Side-chain replacements in an antibody Fv against a fungal hydrolase domain

The starting design is an antibody Fv modelled against an alpha/beta hydrolase fold-3 domain-containing protein from Fusarium oxysporum.

Target: MNKMFWDPSRVIIGGISAGAWVAASFTLQNHLNRITERRPPIAGQVLMIPCLAHVDCYKPQMKKMKNESISSYKTNVSAPMLSVEELRWFTSQLKIENPNVNDLKINPGNASPEQVKGMPPTVLGVVGLDPLRDEALLYGKMLAEAGVPTDVSLFLGLPHGFRSHEEKLSAFNRWDKVIEDGVGWILSGPLCSEFHVKT

Starting design: VH: EVQLQQSGPELVKPGASVKVSCKASGYTFKNFGIYWVKQNHGESLEWIAYINGYRDDIFYNQKFQGKATVTLDKSSSTAFMHLNSLTSEDSAVYYCARQKQYFDFWGQGTLVTVSA VL: QAVVTQESALTTSPGETVTLTCRSSTGAVADNHYVNWVQEKPDHLFSGLIGVTGVRSPGVPARFSGSLTGDKAVLTITGAQTEDEAIYFCALREGRSQVFGGGTKLTVL

Structure prediction before any mutation:
């Protein structure tokens, strides 16, 4: 009798919004522990409209931007469906006082290029009317430049969480396709290409 | 059962071209990438190219840029590698291999002999 | 360009534990190199053993294990068997490139 073994080449971790935050944190911690504890990587991650840092830990992200006044944290401060004020409220429910910007369990988006080197293939879904837009794009850029296969889709002009509306939009089909195609792409054994954002 | 079946041996003259085939069975061909590998006379291995039919990604080892061209025929589940302008240094056994996070299945190899 | 170095030959006996190593000229071998171990048996019969440092391919016996030790990747065969006589290659991924070692010829006497 052959024992069924777990095949990490078929494990994909994913989530939407706060779920993508957990998925990104888990994937990064698994990767960092793999480096130090010699564990095998998972096949990939699918991060749709992710949070990647605590609202009080955005300073490293802001430093990567040429002009903080045009960052999505500011230009989308009152974005429909998720404002920065609502984001602060949600993150306050974590009951984390004085969060450390360098704590990568909370702030996977603040990882360095060296820390993400060797991370598994990553699919990112990003929406244009989202305070979290630029941190997701910066994460995708860092991953790709570190050699991680990275697939980024930007839904221009759409707000955070648009997919959960009861009304159908033409973008719903694209959202579902990005996820479905992204899973197949991850499992196909992709190699890194130059960073680009699909619109 | 997963198999990668390669075309038979080739004996060709210098300057000629060959096309090696790699027919996959036992899995959904377009969902996986294929590596092409050269085994030199001294038993060393060199990566030639990678082709992934899921999004049609193709990457070459710079050493083989211009020498090798890889393609897929998804309808026949077959990968191809074309080698041009052959010299005696191209005489080798050539393999296709499937890889995700590990090389799991290899073709049986195709011997290419370039002889005047 | 990276040069990947393996022992050219090793000899062991049935039941013994043998360790094969894989080094890179560019620095320490790490998990981000996605180390693969491949077995070549007579008549060019290649099969995958280990991927991503230590993940066994389906059907590979448990006596094969992979790890990183110091600066190198290691393939360990615990309780070698006569059918393990083969050539063993490691492969390292650096970006898009796959770099193979020269192979270790393992003799089991």
């Amino acid at each position: 009798m052959n024992k069924m073994f777990w095949d990490p080449s078929r494990v994909i971790i994913g989530g939407i919004s706060a779920g993508a935050w957990v998925a990104a944190s888990f994937t990064l911690q698994n990767h960092l522990n793999r480096i130090t504890e010699r564990r095998p990587p998972i096949a990939g991650q699918v991060l749709m409209i992710p949070c990647l840092a605590h609202v009080d830990c955005y300073k490293p992200q802001m430093k990567k931007m040429k002009n903080e006044s045009i960052s999505s944290y500011k230009t989308n401060v009152s974005a429909p469906m998720l404002s920065v004020e609502e984001l602060r409220w949600f993150t306050s429910q974590l009951k984390i006082e004085n969060p450390n910007v360098n704590d990568l369990k909370i702030n996977p988006g603040n990882a360095s290029p060296e820390q993400v080197k060797g991370m598994p293939p990553t699919v990112l879904g990003v929406v244009g009317l989202d305070p979290l837009r630029d941190e997701a794009l910066l994460y995708g850029k860092m991953l790709a430049e570190a050699g991680v296969p990275t697939d980024v889709s930007l839904f221009l002009g759409l707000p955070h969480g648009f997919r959960s509306h009861e009304e159908k939009l033409s973008a719903f089909n694209r959202w579902d396709k990005v996820i479905e195609d992204g899973v197949g792409w991850i499992l196909s054994g992709p190699l890194c290409s130059e960073f680009h954002v699909k619109t | 059962e997963v198999q990668l079946q390669q075309s038979g041996p080739e004996l060709v003259k210098p300057g000629a071209s060959v096309k090696v085939s790699c027919k996959a069975s036992g899995y959904t061909f377009k969902n996986f990438g294929i590596y092409w590998v050269k085994q030199n006379h001294g038993e060393s291995l060199e990566w030639i190219a990678y082709i992934n039919g899921y999004r049609d990604d193709i990457f070459y080892n710079q050493k083989f840029q211009g020498k090798a061209t890889v393609t897929l025929d998804k309808s026949s589940s077959t990968a191809f590698m074309h080698l041009n302008s052959l010299t005696s240094e191209d005489s080798a056994v050539y393999y296709c291999a499937r890889q995700k996070q590990y090389f799991d299945f290899w073709g049986q190899g195709t011997l290419v002999t370039v002889s005047a | 360009q990276a040069v990947v170095t393996q022992e050219s030959a090793l000899t062991t006996s049935p039941g013994e534990t043998v360790t094969l190593t894989c080094r890179s000229s560019t620095g320490a071998v790490a998990d981000n190199h996605y180390v693969n171990w491949v077995q070549e048996k007579p008549d060019h019969l290649f099969s995958g053993l280990i991927g991503v440092t230590g993940v066994r391919s389906p059907g590979v016996p448990a006596r094969f294990s992979g790890s990183l030790t110091g600066d190198k990747a290691v393939l360990t065969i615990t309780g070698a068997q006569t059918e393990d006589e083969a050539i063993y290659f490691c492969a390292l991924r650096e970006g898009r490139s796959q770099v193979f070692g020269g192979g270790t010829k393992l003799t089991v006497l």

Binder residues are marked VH or VL and numbered sequentially along each chain, and unmarked residues are the target's. CDR-H2 sits against the target helix carrying D181, W185 and S188. L191, in the loop that follows, meets both antibody chains, and VL also reaches R34, P41 and G118. All structures and binding effects here come from computation rather than experiment. Each variant is compared with the parent sequence, the best design up to that point.

What is the expected binding outcome of VH Q99H?

Prediction: Probably much improved binding. In CDR-H3, glutamine only grazes S188 and G189, and histidine makes no lasting target contact. Neighbouring VH K100 gains a hydrogen bond to the L187 backbone, while VH Q101 stops packing on S9. The benefit may be indirect, with the ring helping to position the loop. VH Q99H joins the parent sequence.

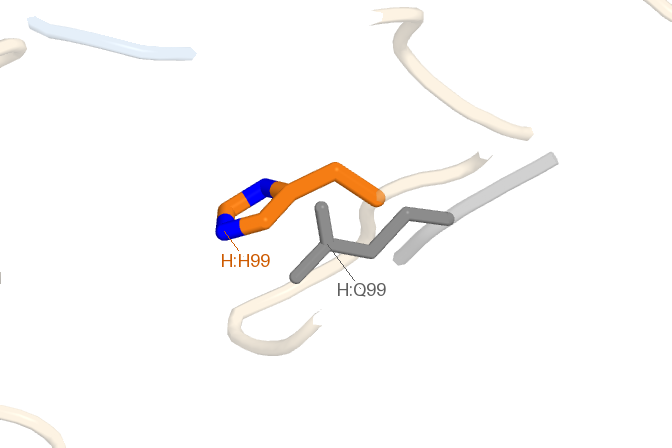
VH Q99H, with the old side chain gray and the new one orange; target residues, blue in these close-ups, are too distant to appear here. In every panel, a dashed line is a polar contact in that particular model; the description keeps to bonds found in a majority of the models.

Is the VH Y54E + VL Y34K variant worse at binding the target than the parent sequence?

Prediction: Yes, far worse. In the parent, VH Y54 hydrogen bonds to the D181 backbone and lies against G184, W185 and S188, while VL Y34 in CDR-L1 packs on G118 and bonds to its backbone. The variant cannot be placed reliably on the target. Two rings give way to flexible, charged side chains, and the glutamate could be repelled by D181, but neither replacement can be blamed alone.

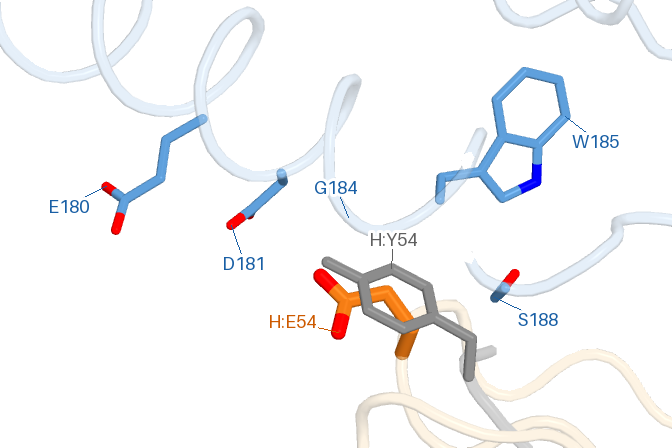
VH Y54E with target E180, D181, G184, W185 and S188.

Would VL G54S + VL V55N bind the target more weakly than the parent sequence, or more strongly?

Prediction: More weakly, most likely. Neither CDR-L2 position holds a steady contact in the parent, and afterwards only the asparagine brushes P41. The contacts do not explain the loss.

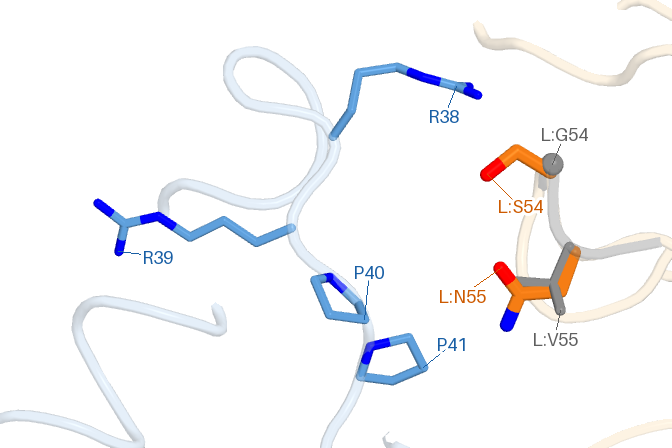
VL G54S + VL V55N with target R38, R39, P40 and P41.

Is VL G54P harmful or helpful to the complex?

Prediction: Neither; roughly neutral. Proline just reaches R34, where glycine had no stable contact. VL Y34 loses its hold on G118 and VH F59 its packing on S193, with no clear net cost. The loop seems to tolerate a stiffer residue here, but the parent keeps glycine.

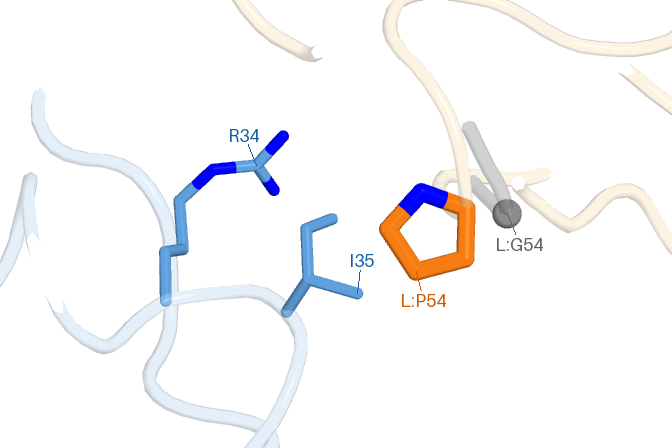
VL G54P with target R34 and I35.

How is binding expected to respond to VH N31H + VL R96N?

Prediction: It probably improves. In CDR-H1, histidine skims L187 and S188 as asparagine did. In CDR-L3, asparagine keeps the arginine's packing on L191 and hydrogen bond to the C192 backbone, so these evidently need no long, charged side chain. VL T53 gains packing on I35. The credit cannot be divided, and both replacements enter the parent sequence.

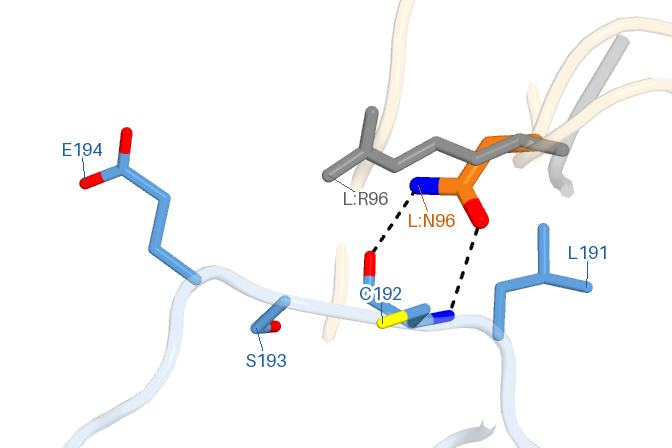
VL R96N with target L191, C192, S193 and E194.

Does VH K30R + VH Y54H bind worse than the parent sequence?

Prediction: Yes, worse. The arginine in CDR-H1 loses the lysine's faint touch on S188. Histidine keeps the tyrosine's hydrogen bonds to D181 and its packing along the helix. Elsewhere VH gains contacts with S188, S9 and D7, while CDR-L1 loses packing on I35, K117 and G118. This pair alone cannot show which replacement is responsible.

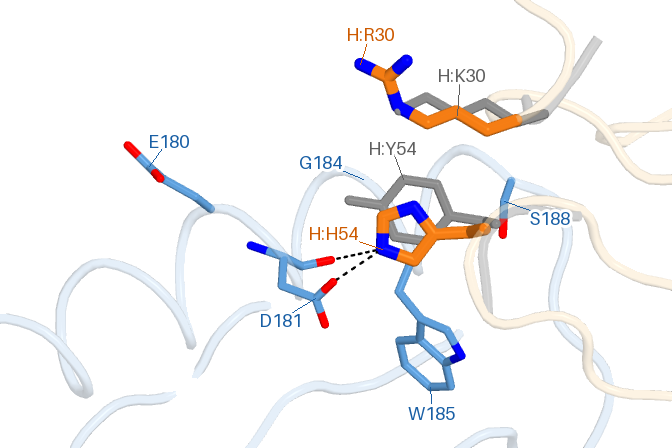
VH K30R + VH Y54H with target E180, D181, G184, W185 and S188.

Would VH Y54H alone weaken or strengthen binding?

Prediction: Weaken it, most likely. Histidine still bonds to D181 and adds a bond to the W185 backbone, but no longer packs on D181. VH Y50 gains a bond to the S188 backbone, while VH K100 loses packing on S188 and CDR-L2 loses contacts with R34 and P41. The smaller, more polar ring probably covers this helix face less well, which extra hydrogen bonds do not offset.

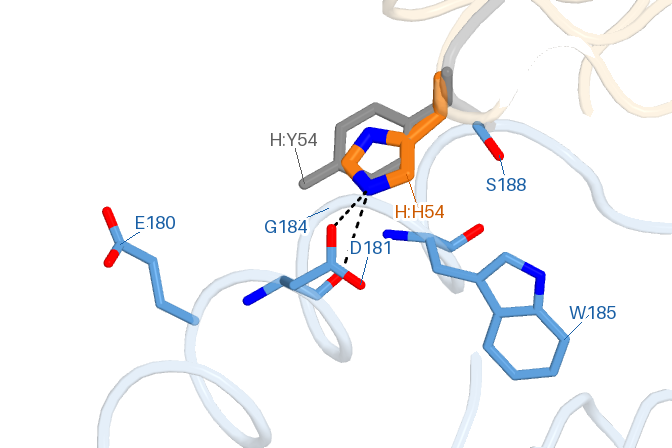
VH Y54H with target E180, D181, G184, W185 and S188.

Does VL S97D harm or help the complex?

Prediction: Neither; it is about neutral. This CDR-L3 position has no persistent target contact as serine or aspartate, so the new charge probably has little to act on. VH K100 loses packing on S188 without evident penalty. The parent keeps serine.

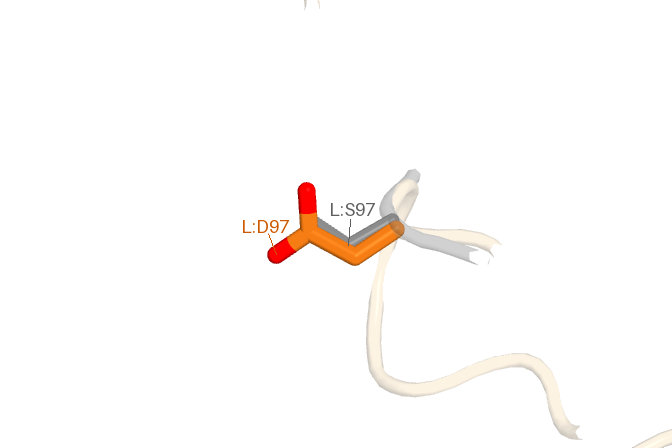
VL S97D, with no target residue near enough to be drawn.

What is the expected binding outcome of VL Y34P?

Prediction: Probably diminished binding. Tyrosine packs on G118 and bonds to its backbone, and proline does neither. VL D31 also loses its salt bridge to R34. Because VL G54P shed the G118 contacts at no clear cost, the damage here may owe more to proline reshaping CDR-L1.

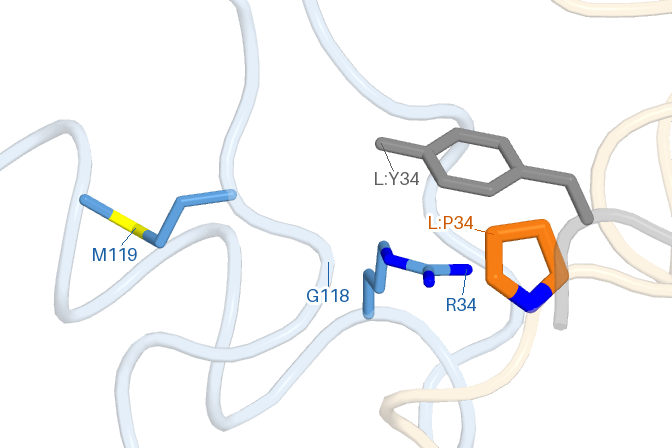
VL Y34P with target R34, G118 and M119.

Is the VH Y54H + VH Q101L variant a poorer binder than the parent sequence?

Prediction: Yes, much poorer. Histidine makes the same contacts as when introduced alone. In CDR-H3, leucine packs on S9 instead of lightly touching I42, A43 and P121 as glutamine does, and CDR-L1 loses packing on I35, K117 and G118. The drop exceeds that of VH Y54H alone, suggesting that leucine adds a cost, perhaps because this spot suits a polar side chain.

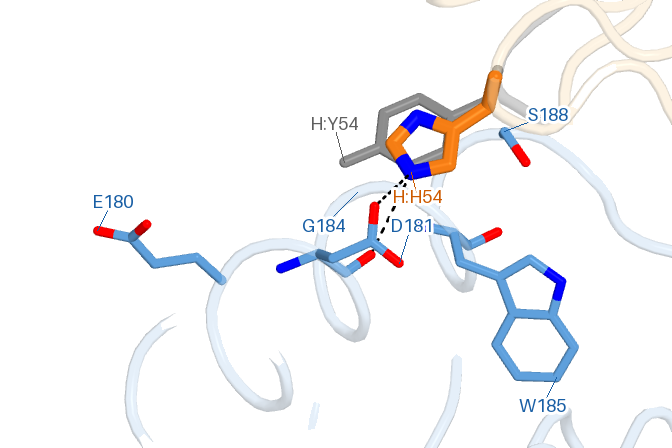
VH Y54H with target E180, D181, G184, W185 and S188.

Would VH Y35S bind more weakly or more strongly than the parent sequence?

Prediction: Much more weakly, most likely. This CDR-H1 tyrosine only grazes L191, and serine makes no steady contact. VH Y50 gains a bond to the S188 backbone, but VL Y34 lets go of G118 and VL T53 of I35. So large an effect from so slight a contact suggests that the ring supports the binding site from within.

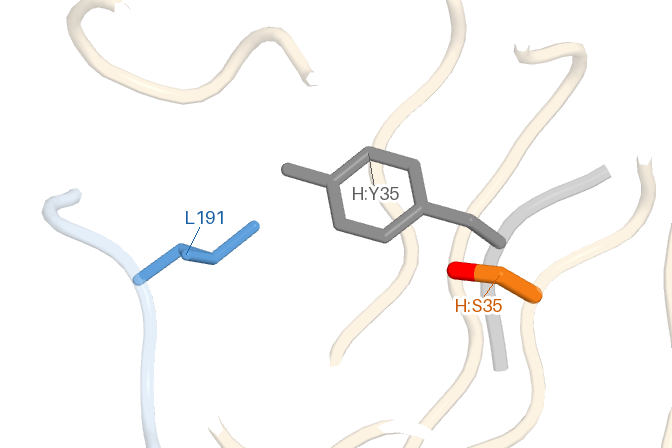
VH Y35S with target L191.

Is VH R55Y harmful or helpful to the complex?

Prediction: Very harmful. This CDR-H2 arginine forms salt bridges with D151 and D181 and packs on W185. With tyrosine, no dependable binding pose emerges. A neutral ring cannot pair with two carboxylates, which probably matters far more than easing the repulsion from nearby K198.

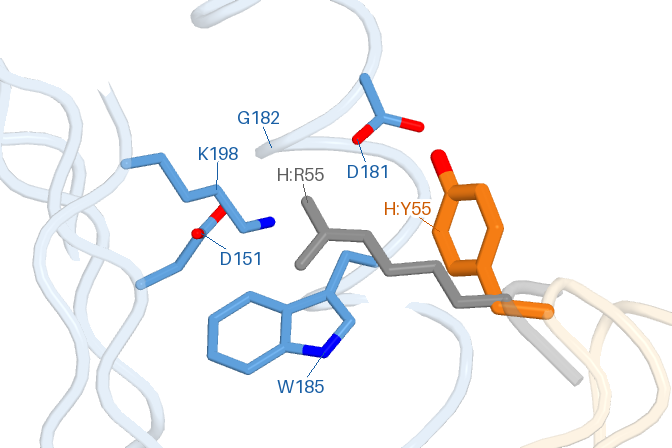
VH R55Y, laid onto the earlier design's pose, with target D151, D181, G182, W185 and K198.

What is VH F32L expected to do to binding?

Prediction: Probably diminish it greatly. Both side chains make only marginal contact from CDR-H1, phenylalanine with S188 and leucine with L187 and S188. VH K100, however, loses its bond to the L187 backbone and its packing on S188, despite gains elsewhere at S9 and M119. The phenyl ring may brace CDR-H3 in a way leucine cannot.

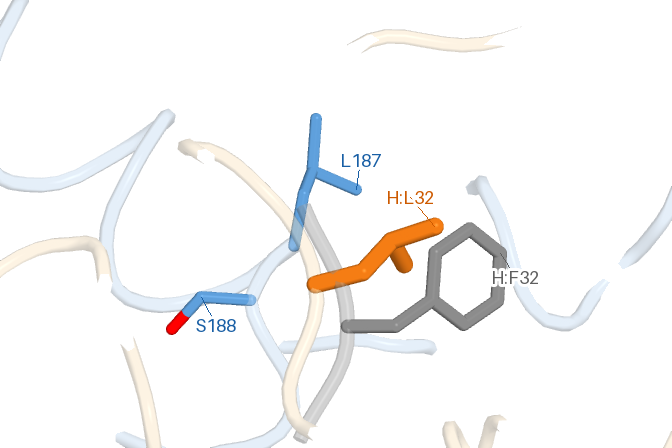
VH F32L with target L187 and S188.

Is VH F32Y + VH Y54H worse at binding than the parent sequence?

Prediction: Yes, it is worse. The new tyrosine brushes S188 as phenylalanine does, and histidine repeats the contacts it makes alone. Packing on S188 by VH K100 and VL contacts with K117 and R34 are lost. The outcome resembles that of VH Y54H alone, so keeping a ring at VH 32 appears less disruptive than leucine, though it brings no rescue.

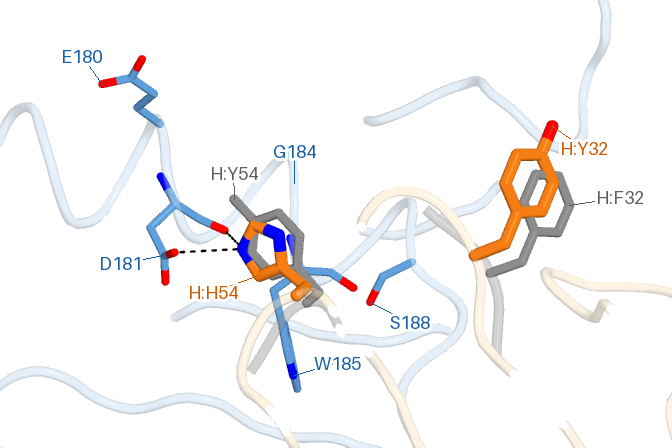
VH F32Y + VH Y54H with target E180, D181, G184, W185 and S188.

Would VH N52P + VL D31T give weaker or stronger binding?

Prediction: Far weaker, most likely. In the parent, VH N52 in CDR-H2 hydrogen bonds to the side chain and backbone of S188, while VL D31 packs on R34 and I35 and forms a salt bridge with R34. The variant yields no trustworthy pose. Proline cannot donate hydrogen bonds and threonine has no charge, so either replacement, or both, could be responsible.

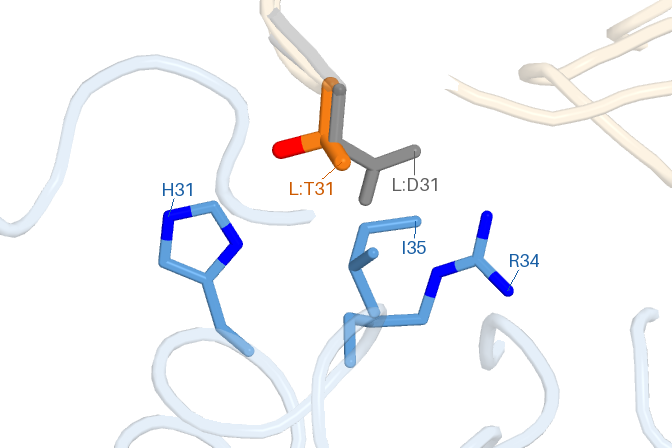
VL D31T, laid onto the earlier design's pose, with target H31, R34 and I35.

The best design overall carries VH Q99H + VH N31H + VL R96N. It is predicted to bind far better than the starting design, with moderate confidence in the modelled interface.

Final design: VH: EVQLQQSGPELVKPGASVKVSCKASGYTFKHFGIYWVKQNHGESLEWIAYINGYRDDIFYNQKFQGKATVTLDKSSSTAFMHLNSLTSEDSAVYYCARHKQYFDFWGQGTLVTVSA VL: QAVVTQESALTTSPGETVTLTCRSSTGAVADNHYVNWVQEKPDHLFSGLIGVTGVRSPGVPARFSGSLTGDKAVLTITGAQTEDEAIYFCALREGNSQVFGGGTKLTVL

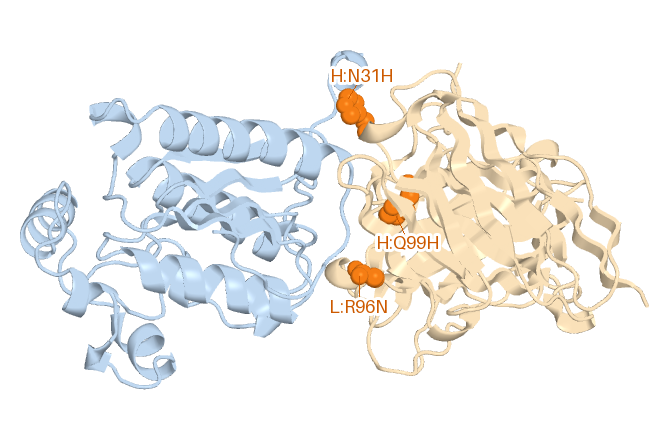
The final complex, with the target pale blue, the binder pale orange and side chains that differ from the start as orange spheres.

The predictions favor a binder that grips the target helix from D181 to S188 with CDR-H2. That means arginine at VH 55 for D151 and D181, a large hydrogen-bonding ring at VH 54, and, on less direct evidence, asparagine at VH 52 for S188. VH K100 adds contacts with L187 and S188, and VH Y50, VH F59, VL R93 and VL N96 gather around L191. CDR-L1 supplies an aspartate at VL 31 for R34 and a tyrosine at VL 34 for G118.

They also favor histidine over glutamine at VH 99 and aromatic rings at VH 32 and VH 35, although these residues hardly meet the target. They argue against shrinking those rings, removing the charge at VH 55, or placing histidine at VH 54, proline at VL 34 and probably leucine at VH 101. VL 54 and VL 97 accept proline and aspartate respectively, with no predicted gain.